Editing an antibody Fv against an Actinomycetota monooxygenase

The target was an antibiotic biosynthesis monooxygenase from Actinomycetota.

Target sequence (its residues carry no prefix below): MIIVAGHLTVAAHDRANYLDSCRDVVSRARSASGCIEYALGADLLEPDRINVLEMWTTRSALDDFRGDGPVDDLTARILAIDVREFECERS

Starting Fv (heavy chain H: and light chain L:, each numbered sequentially): VH: QVQLVQSGAEVKKPGASVKVSCKASGYTKSLDYIHWVRQAPGQGLEWMGRINPQGTIIKYAPRLQDRVTMTRDTSTSTVYMELSSLRSEDTAVYYCAREAYLIFGYEGGLDYWGQGTTVTVSS VL: DVVMTQSPLSLPVTLGQPASISCKSSQSLLRSNGNTSLNWFQQRPGQSPRRLIYKASERASGVPDRFSGSGSGTDFTLKISRVEAEDVGVYYCMQYREDPYTFGQGTRLEIK

A model of the two together, with the target as the first chain:
């Protein structure tokens, strides 16, 4: 199992619009084979922060999902990434 | 833009160890795995392993796993590869190379390479 | 391990003529999403490898359009439509479908 967790930084005034633009990628992720969890959420306290949680059954499933997605302006609007990957056994 | 800068050439005797550094610089919006690949004189390329962005998940080529150690210092954006019990057949150019995992995309394989570090093992 | 086999190993070419390099894998490099996990690299004399192609057929940024990759499953081809003097070097295919990542033996391209 692969866990991807942390946060993205976007322009504070753009965060709401950015998250709205992410609806399709979240929907596709949650329908993808091997996706256990996929969540992007506005941080409660910091207006420029988006919290990230992904859980995938395998590295291959994660790689296949990312390889399928269009790399559009979503990546370009990110100002910073502090996201980490963890391998763990299913419990 | 992304640049991988490696430490200088090394000359070692058989049985010694060598530690090569690879420092990443430049802007990146990706989760960067760093791989090590070596090339013996006049020969092809051999994958040695990789280390994840946090330095906590390491995969070694089975042929080298007993002699290679990879570490990552995230505070300096530097990866280290140490090869122990050196033999003459370990004489090679050692490259670090990046595999970028974009948060919303993945091209796959190795996109940026360091300049290489020549390691010579001779008696 | 996936064995990658290149042919030819030596390729003398006349300037301005096409060149074609074959790479074969011992296993399919196709992923369930339809992508193919193959890179092509160019290594000019005295330099580090440079990525030319990813996903078997996608040209990397900054790579001239005279380079193209193709292939299906286990058989792959790198083509150079018109060889230029700066294309001299060794070309490698690499699979990244499974660990360990493995390379072909290399094809040395030289100008006649």
């Amino acid at each position: 199992m692969i866990i991807v967790a942390g946060h993205l930084t976007v322009a504070a005034h753009d965060r709401a619009n950015y998250l709205d633009s992410c609806r399709d990628v979240v929907s596709r992720a949650r329908s993808a084979s091997g996706c256990i969890e996929y969540a992007l959420g506005a941080d409660l306290l910091e207006p420029d922060r988006i919290n990230v949680l992904e859980m995938w059954t395998t590295r291959s499933a994660l790689d296949d999902f990312r390889g399928d997605g269009p790399v559009d302006d979503l990546t370009a609007r990110i100002l910073a990434i502090d996201v980490r990957e963890f391998e763990c056994e299913r419990s | 833009q992304v640049q991988l800068v490696q430490s200088g050439a090394e000359v070692k005797k058989p049985g010694a160890s060598v530690k090569v550094s690879c420092k990443a610089s430049g802007y990146t919006k990706s989760l960067d795995y760093i791989h090590w690949v070596r090339q013996a004189p006049g020969q092809g390329l051999e994958w040695m392993g990789r280390i994840n962005p946090q330095g906590t998940i390491i995969k070694y080529a089975p042929r080298l796993q007993d002699r290679v150690t990879m570490t990552r210092d995230t505070s300096t954006s530097t990866v280290y590869m140490e090869l122990s019990s050196l033999r003459s057949e370990d004489t090679a150019v050692y490259y670090c190379a990046r595999e970028a995992y974009l948060i919303f995309g993945y091209e796959g394989g190795l996109d940026y390479w360091g300049q290489g570090t020549t390691v010579t093992v001779s008696s | 391990d996936v064995v990658m086999t290149q042919s030819p190993l030596s390729l003398p070419v006349t300037l301005g003529q096409p060149a074609s390099i074959s790479c074969k894998s011992s296993q399919s490099l196709l992923r369930s999403n339809g992508n193919t996990s193959l890179n092509w690299f160019q290594q000019r004399p005295g330099q580090s490898p440079r990525r030319l192609i990813y996903k078997a057929s996608e040209r990397a940024s900054g790579v001239p359009d005279r380079f193209s990759g193709s292939g299906s499953g286990t058989d792959f081809t790198l083509k150079i439509s018109r060889v230029e003097a700066e294309d001299v070097g060794v070309y490698y295919c690499m699979q990244y479908r499974e660990d360990p990542y493995t390379f072909g033996q290399g094809t040395r391209l030289e100008i006649k």

All structures and effects on binding were computed, not measured.

The first design combined H: phenylalanine 104 to tryptophan with H: tyrosine 106 to phenylalanine, and predicted binding was reduced. In the starting CDR-H3 loop, H:Phe104 lay against Val25, Leu40, Leu74 and Ile78, while H:Tyr106 rested on Asp63 and Arg66. The variant could not be placed reliably, so neither the larger ring nor the missing hydroxyl could be blamed. The starting Fv remained the baseline.

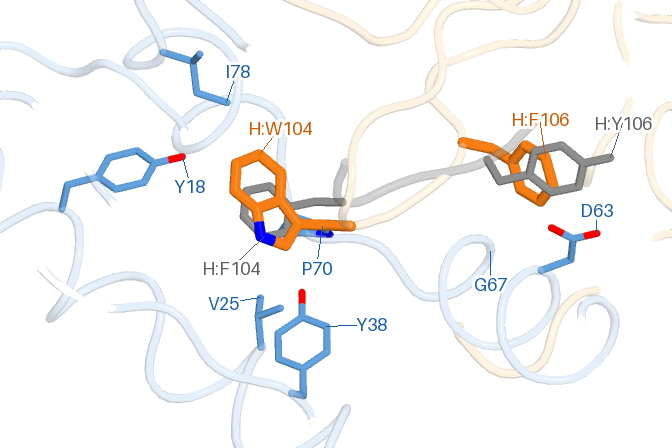
H: phenylalanine 104 to tryptophan and H: tyrosine 106 to phenylalanine (old side chains gray, new orange), with target Val25, Asp63 and Ile78 in blue. Here and below, any dashes link polar atoms that lie close in one sampled model; the discussion ignores those that don't recur across predictions.

With H: tyrosine 101 to arginine, also in CDR-H3, predicted affinity increased greatly. The tyrosine had only grazed Asp63 and Arg66, whereas arginine formed salt bridges with Asp63 and Glu85. Pairing with these carboxylates apparently outweighed the nearby positive charges of Arg59 and Arg66 and the loss of the hydrogen bond from H:Tyr33 to Glu85. The backbone of H:Leu102 also gained a hydrogen bond to Arg66. This design became the baseline.

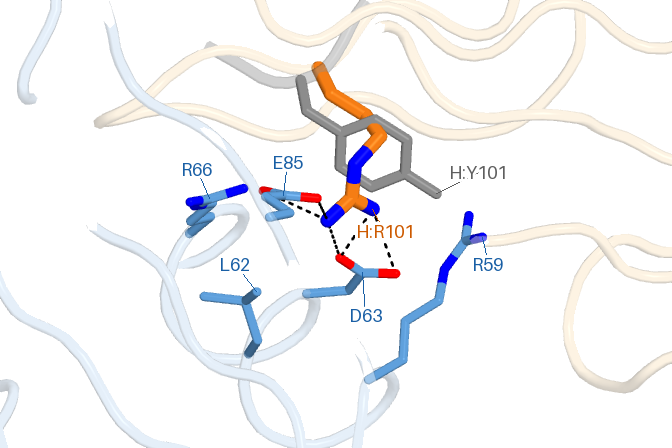
H: tyrosine 101 to arginine, with target Arg59, Asp63, Arg66 and Glu85.

Changing H: leucine 102 to glycine and H: tyrosine 106 to serine was predicted to weaken binding sharply. The leucine's backbone bond to Arg66 and the tyrosine's packing against Asp63 and Arg66 disappeared, and the Fv shifted on the target. Smaller residues may have left CDR-H3 too flexible and poorly supported. Neither edit was kept.

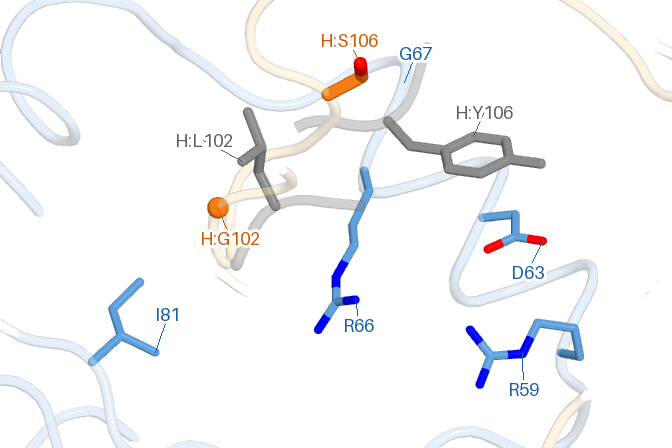
H: leucine 102 to glycine and H: tyrosine 106 to serine, with target Asp63 and Arg66.

The next design paired H: isoleucine 103 to leucine with L: arginine 31 to leucine, and computed binding went down steeply. The backbone of H:Ile103 had hydrogen-bonded to Arg66, while L:Arg31, in CDR-L1, had made a hydrogen bond to Ser60 and a salt bridge with Asp64. A leucine side chain can make neither, but no dependable structure emerged to show the consequences. Both edits were dropped.

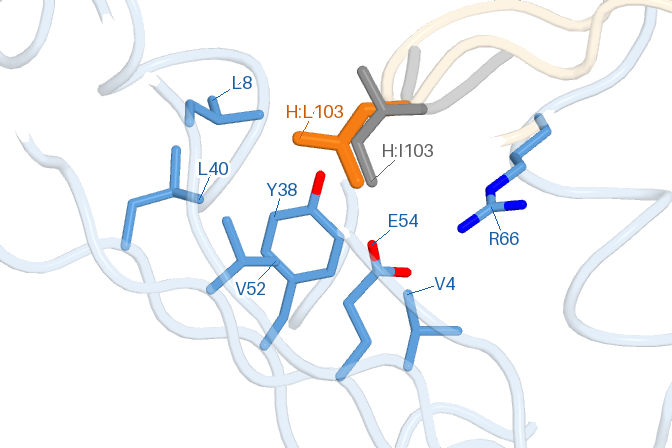
H: isoleucine 103 to leucine, with target Val4, Leu40 and Arg66.

The edit H: isoleucine 57 to asparagine, in CDR-H2, was expected to reduce affinity and was set aside. Isoleucine had lain along Glu85, Phe86 and Glu87 on a target strand, whereas asparagine retained only Glu87. A branched hydrocarbon probably covered this surface better than a polar amide could.

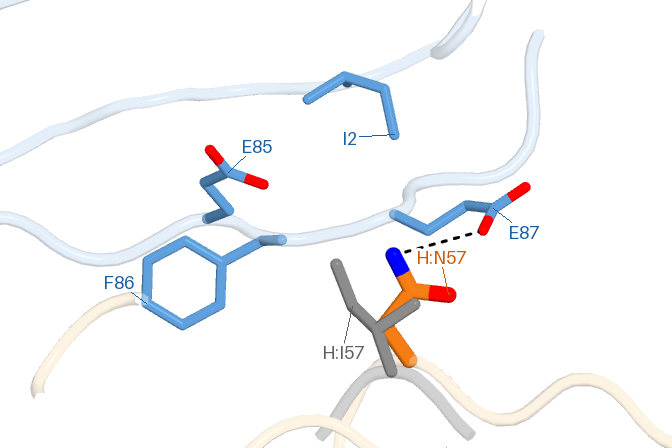
H: isoleucine 57 to asparagine, with target Glu85, Phe86 and Glu87.

After H: leucine 31 to glycine, in CDR-H1, predicted affinity decreased greatly. The leucine had rested against Val83 and Glu85, and without it the Fv's placement became uncertain. Lost packing or a looser backbone could have been responsible. Leucine stayed.

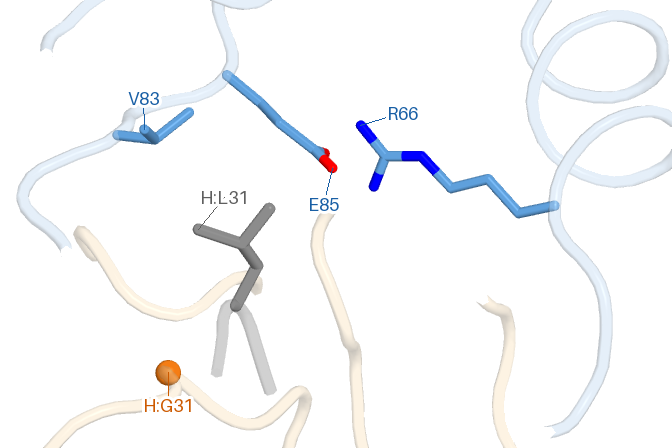
H: leucine 31 to glycine, with target Arg66, Val83 and Glu85.

On its own, L: arginine 31 to leucine was predicted to weaken binding severely and was discarded. No trustworthy complex was obtained, but exchanging the bonds to Ser60 and Asp64 for a hydrophobic group plausibly suited this polar helix surface poorly. This edit alone could have accounted for the earlier paired result.

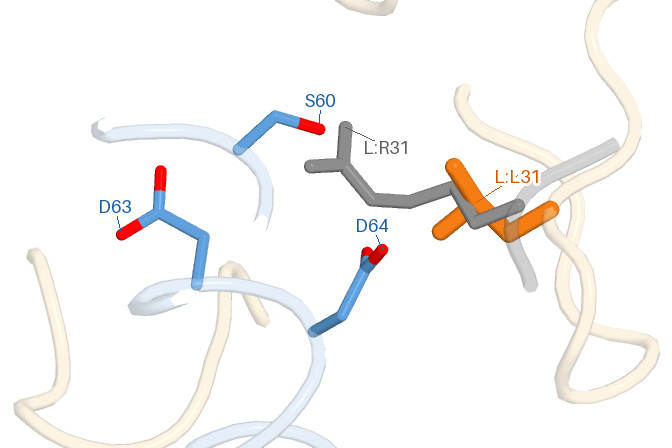
L: arginine 31 to leucine, overlaid on the baseline's pose, with target Ser60 and Asp64.

With L: arginine 31 to lysine, computed binding went down. Lysine preserved the hydrogen bond to Ser60 and both the packing and the salt bridge with Asp64, so the contacts did not explain the decline. Arginine was retained.

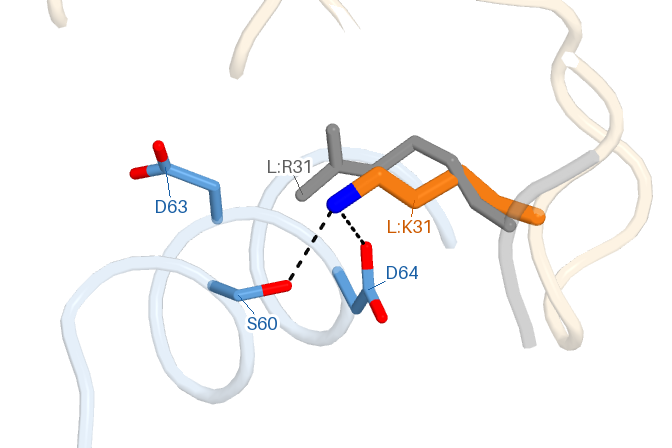
L: arginine 31 to lysine, with target Ser60, Asp63 and Asp64.

Changing H: glycine 105 to tryptophan was expected to reduce affinity. Glycine had scarcely reached Arg66 and Val71. The indole settled against Val71, but neighbouring H:Phe104 lost Ile78, suggesting that the added bulk disturbed the fit of CDR-H3. The baseline stood.

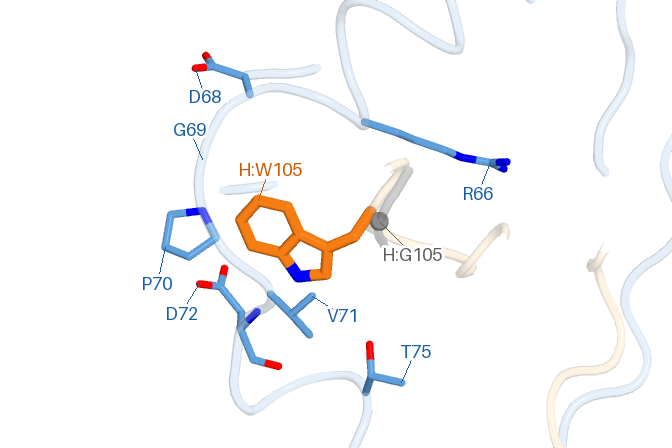
H: glycine 105 to tryptophan, with target Arg66, Pro70 and Val71.

When H: threonine 56 to valine accompanied H: isoleucine 103 to alanine, predicted binding was greatly reduced. H:Thr56 had hydrogen-bonded to the backbone of Glu85, and valine lacks its hydroxyl. Alanine could in principle have kept the backbone bond from H:Ile103 to Arg66, but offered less hydrophobic surface. The modelled complex was too uncertain to separate these effects, and neither edit was adopted.

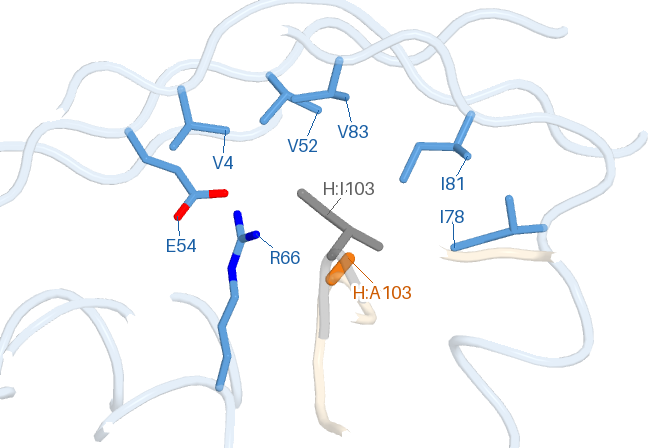
H: isoleucine 103 to alanine, with target Arg66, Ile81 and Val83.

With L: arginine 31 to serine, predicted binding was essentially unchanged. Serine still touched Asp64 but gave up the salt bridge and the bond to Ser60, and L:Ser32 lost its bond to Asp64. Meanwhile L:Arg97 paired with Asp64, and L:Lys55 bonded to the backbone of Gly67. The small polar residue may have allowed these others to compensate. The baseline kept arginine.

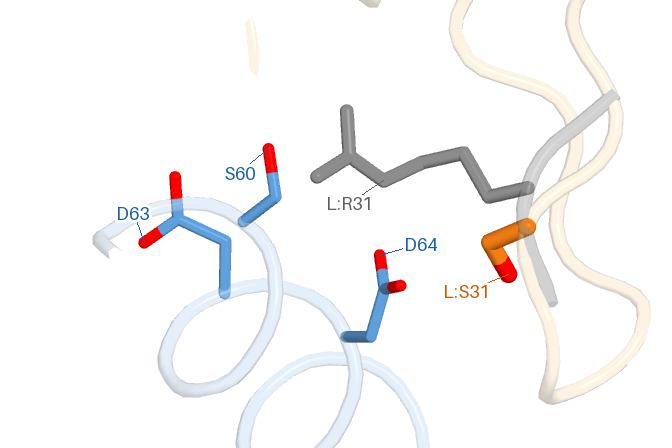
L: arginine 31 to serine, with target Ser60, Asp63 and Asp64.

Combining H: arginine 101 to tyrosine with L: arginine 31 to glycine sent computed binding sharply down. Tyrosine hydrogen-bonded to Arg59 and Asp63 in place of the salt bridges with Asp63 and Glu85, while glycine hardly met Asp64. Undoing the earlier gain at H:101 could have sufficed, leaving the glycine's share unknown. Both edits were rejected.

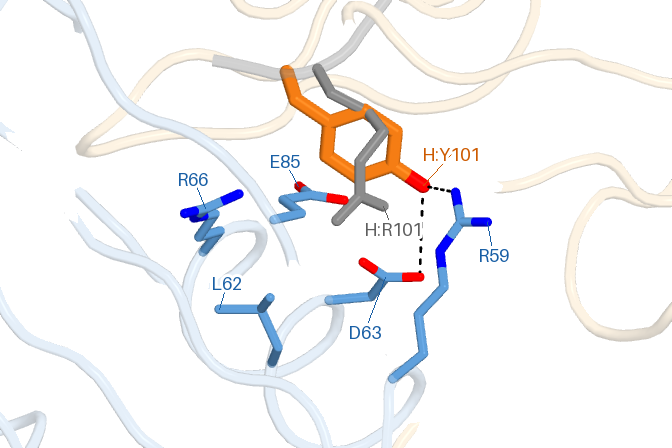
H: arginine 101 to tyrosine, with target Arg59, Asp63 and Glu85.

Together, H: arginine 50 to glutamine and H: glycine 105 to threonine were predicted to strengthen binding. H:Arg50, in CDR-H2, had sat close to Arg59, and neutral glutamine presumably relieved that repulsion. Threonine only brushed Arg66 and Pro70. Arg59 switched its salt bridge from H:Glu99 to L:Asp99, H:Ile103 regained packing against Val83, and H:Arg101 lost its bridge to Glu85 but no longer crowded Arg66. Neither edit could be credited alone, and both entered the baseline.

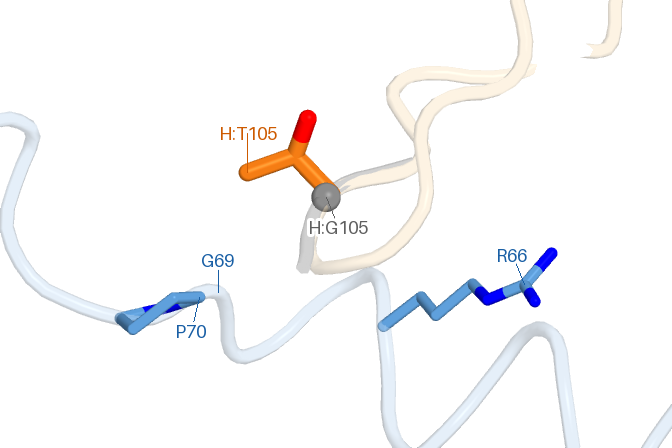
H: glycine 105 to threonine, with target Arg66, Gly69 and Pro70.

The pair H: threonine 28 to serine and H: glutamine 54 to asparagine was expected to enhance affinity. Neither residue at H:28 made lasting contact, and asparagine, like glutamine, lay against Arg84 and bonded to the backbone of Glu85. A new hydrogen bond from H:Lys29 to the backbone of Ile78 suggested an indirect benefit from either edit or both. The two were carried forward.

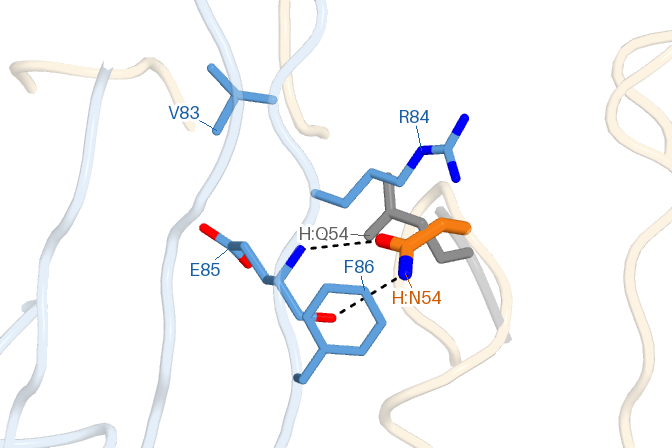
H: glutamine 54 to asparagine, with target Arg84 and Glu85.

With H: leucine 31 to aspartate and L: arginine 31 to asparagine, predicted affinity decreased greatly. Where leucine had by now made only glancing contacts, aspartate formed a salt bridge with Arg84 and bonded to the backbone of Glu85. However, H:Asn52 and H:Asn54 lost their bonds to that backbone, H:Lys29 lost its bond to Ile78, and L:Asn31 kept neither bond to Ser60 nor bridge to Asp64. The gains apparently did not repay these losses, and the baseline stayed.

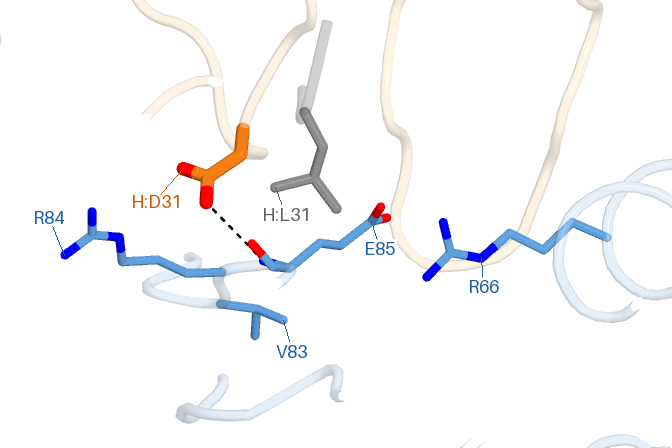
H: leucine 31 to aspartate, with target Val83, Arg84 and Glu85.

Made alone, H: arginine 101 to tyrosine was predicted to weaken binding greatly and was not kept. Tyrosine lay against Asp63 and Arg66 but offered Asp63 a neutral hydrogen bond instead of a salt bridge. Charge pairing there thus seemed valuable even without the bridge to Glu85.

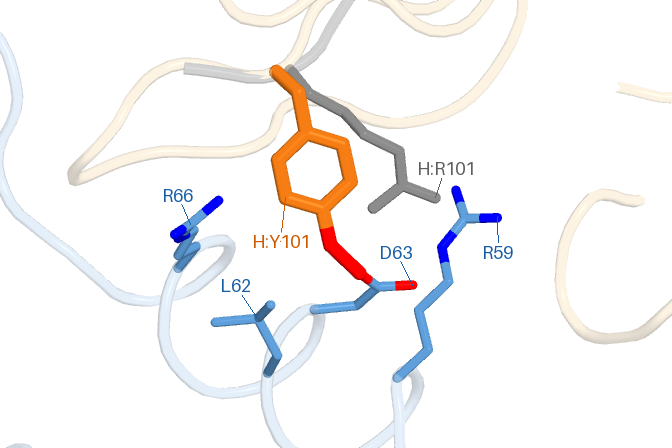
H: arginine 101 to tyrosine, with target Arg59, Asp63 and Arg66.

The best design carried H:Ser28, H:Gln50, H:Asn54, H:Arg101 and H:Thr105 with an unaltered light chain. Its interface was modelled with confidence, and its predicted binding was greatly improved over the start.

Its sequence was: VH: QVQLVQSGAEVKKPGASVKVSCKASGYSKSLDYIHWVRQAPGQGLEWMGQINPNGTIIKYAPRLQDRVTMTRDTSTSTVYMELSSLRSEDTAVYYCAREARLIFTYEGGLDYWGQGTTVTVSS VL: DVVMTQSPLSLPVTLGQPASISCKSSQSLLRSNGNTSLNWFQQRPGQSPRRLIYKASERASGVPDRFSGSGSGTDFTLKISRVEAEDVGVYYCMQYREDPYTFGQGTRLEIK

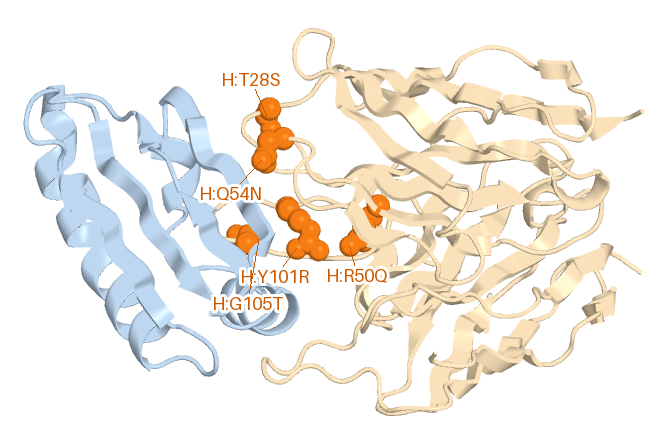
The final complex, with the target pale blue, the Fv pale orange and side chains that differ from the start as orange spheres.

On this target, the predictions most clearly favored arginine over tyrosine at H:101, where it paired with Asp63. They favored hydrophobic side chains at H:31 and H:57 along the strand from Val83 to Glu87, and the best design had short polar residues at H:52, H:54 and H:56 bonding to that strand's backbone. Evidence from paired edits alone supported H:Phe104 against Val25 and Leu74, H:Tyr106 against Asp63 and Arg66, and a neutral H:50 near Arg59 together with threonine at H:105. At L:31, facing Asp64, arginine or serine was preferred to lysine and especially to leucine. The predictions disfavored tryptophan at H:105, stripping side chains from CDR-H3, and adding a salt bridge at the expense of established hydrogen bonds.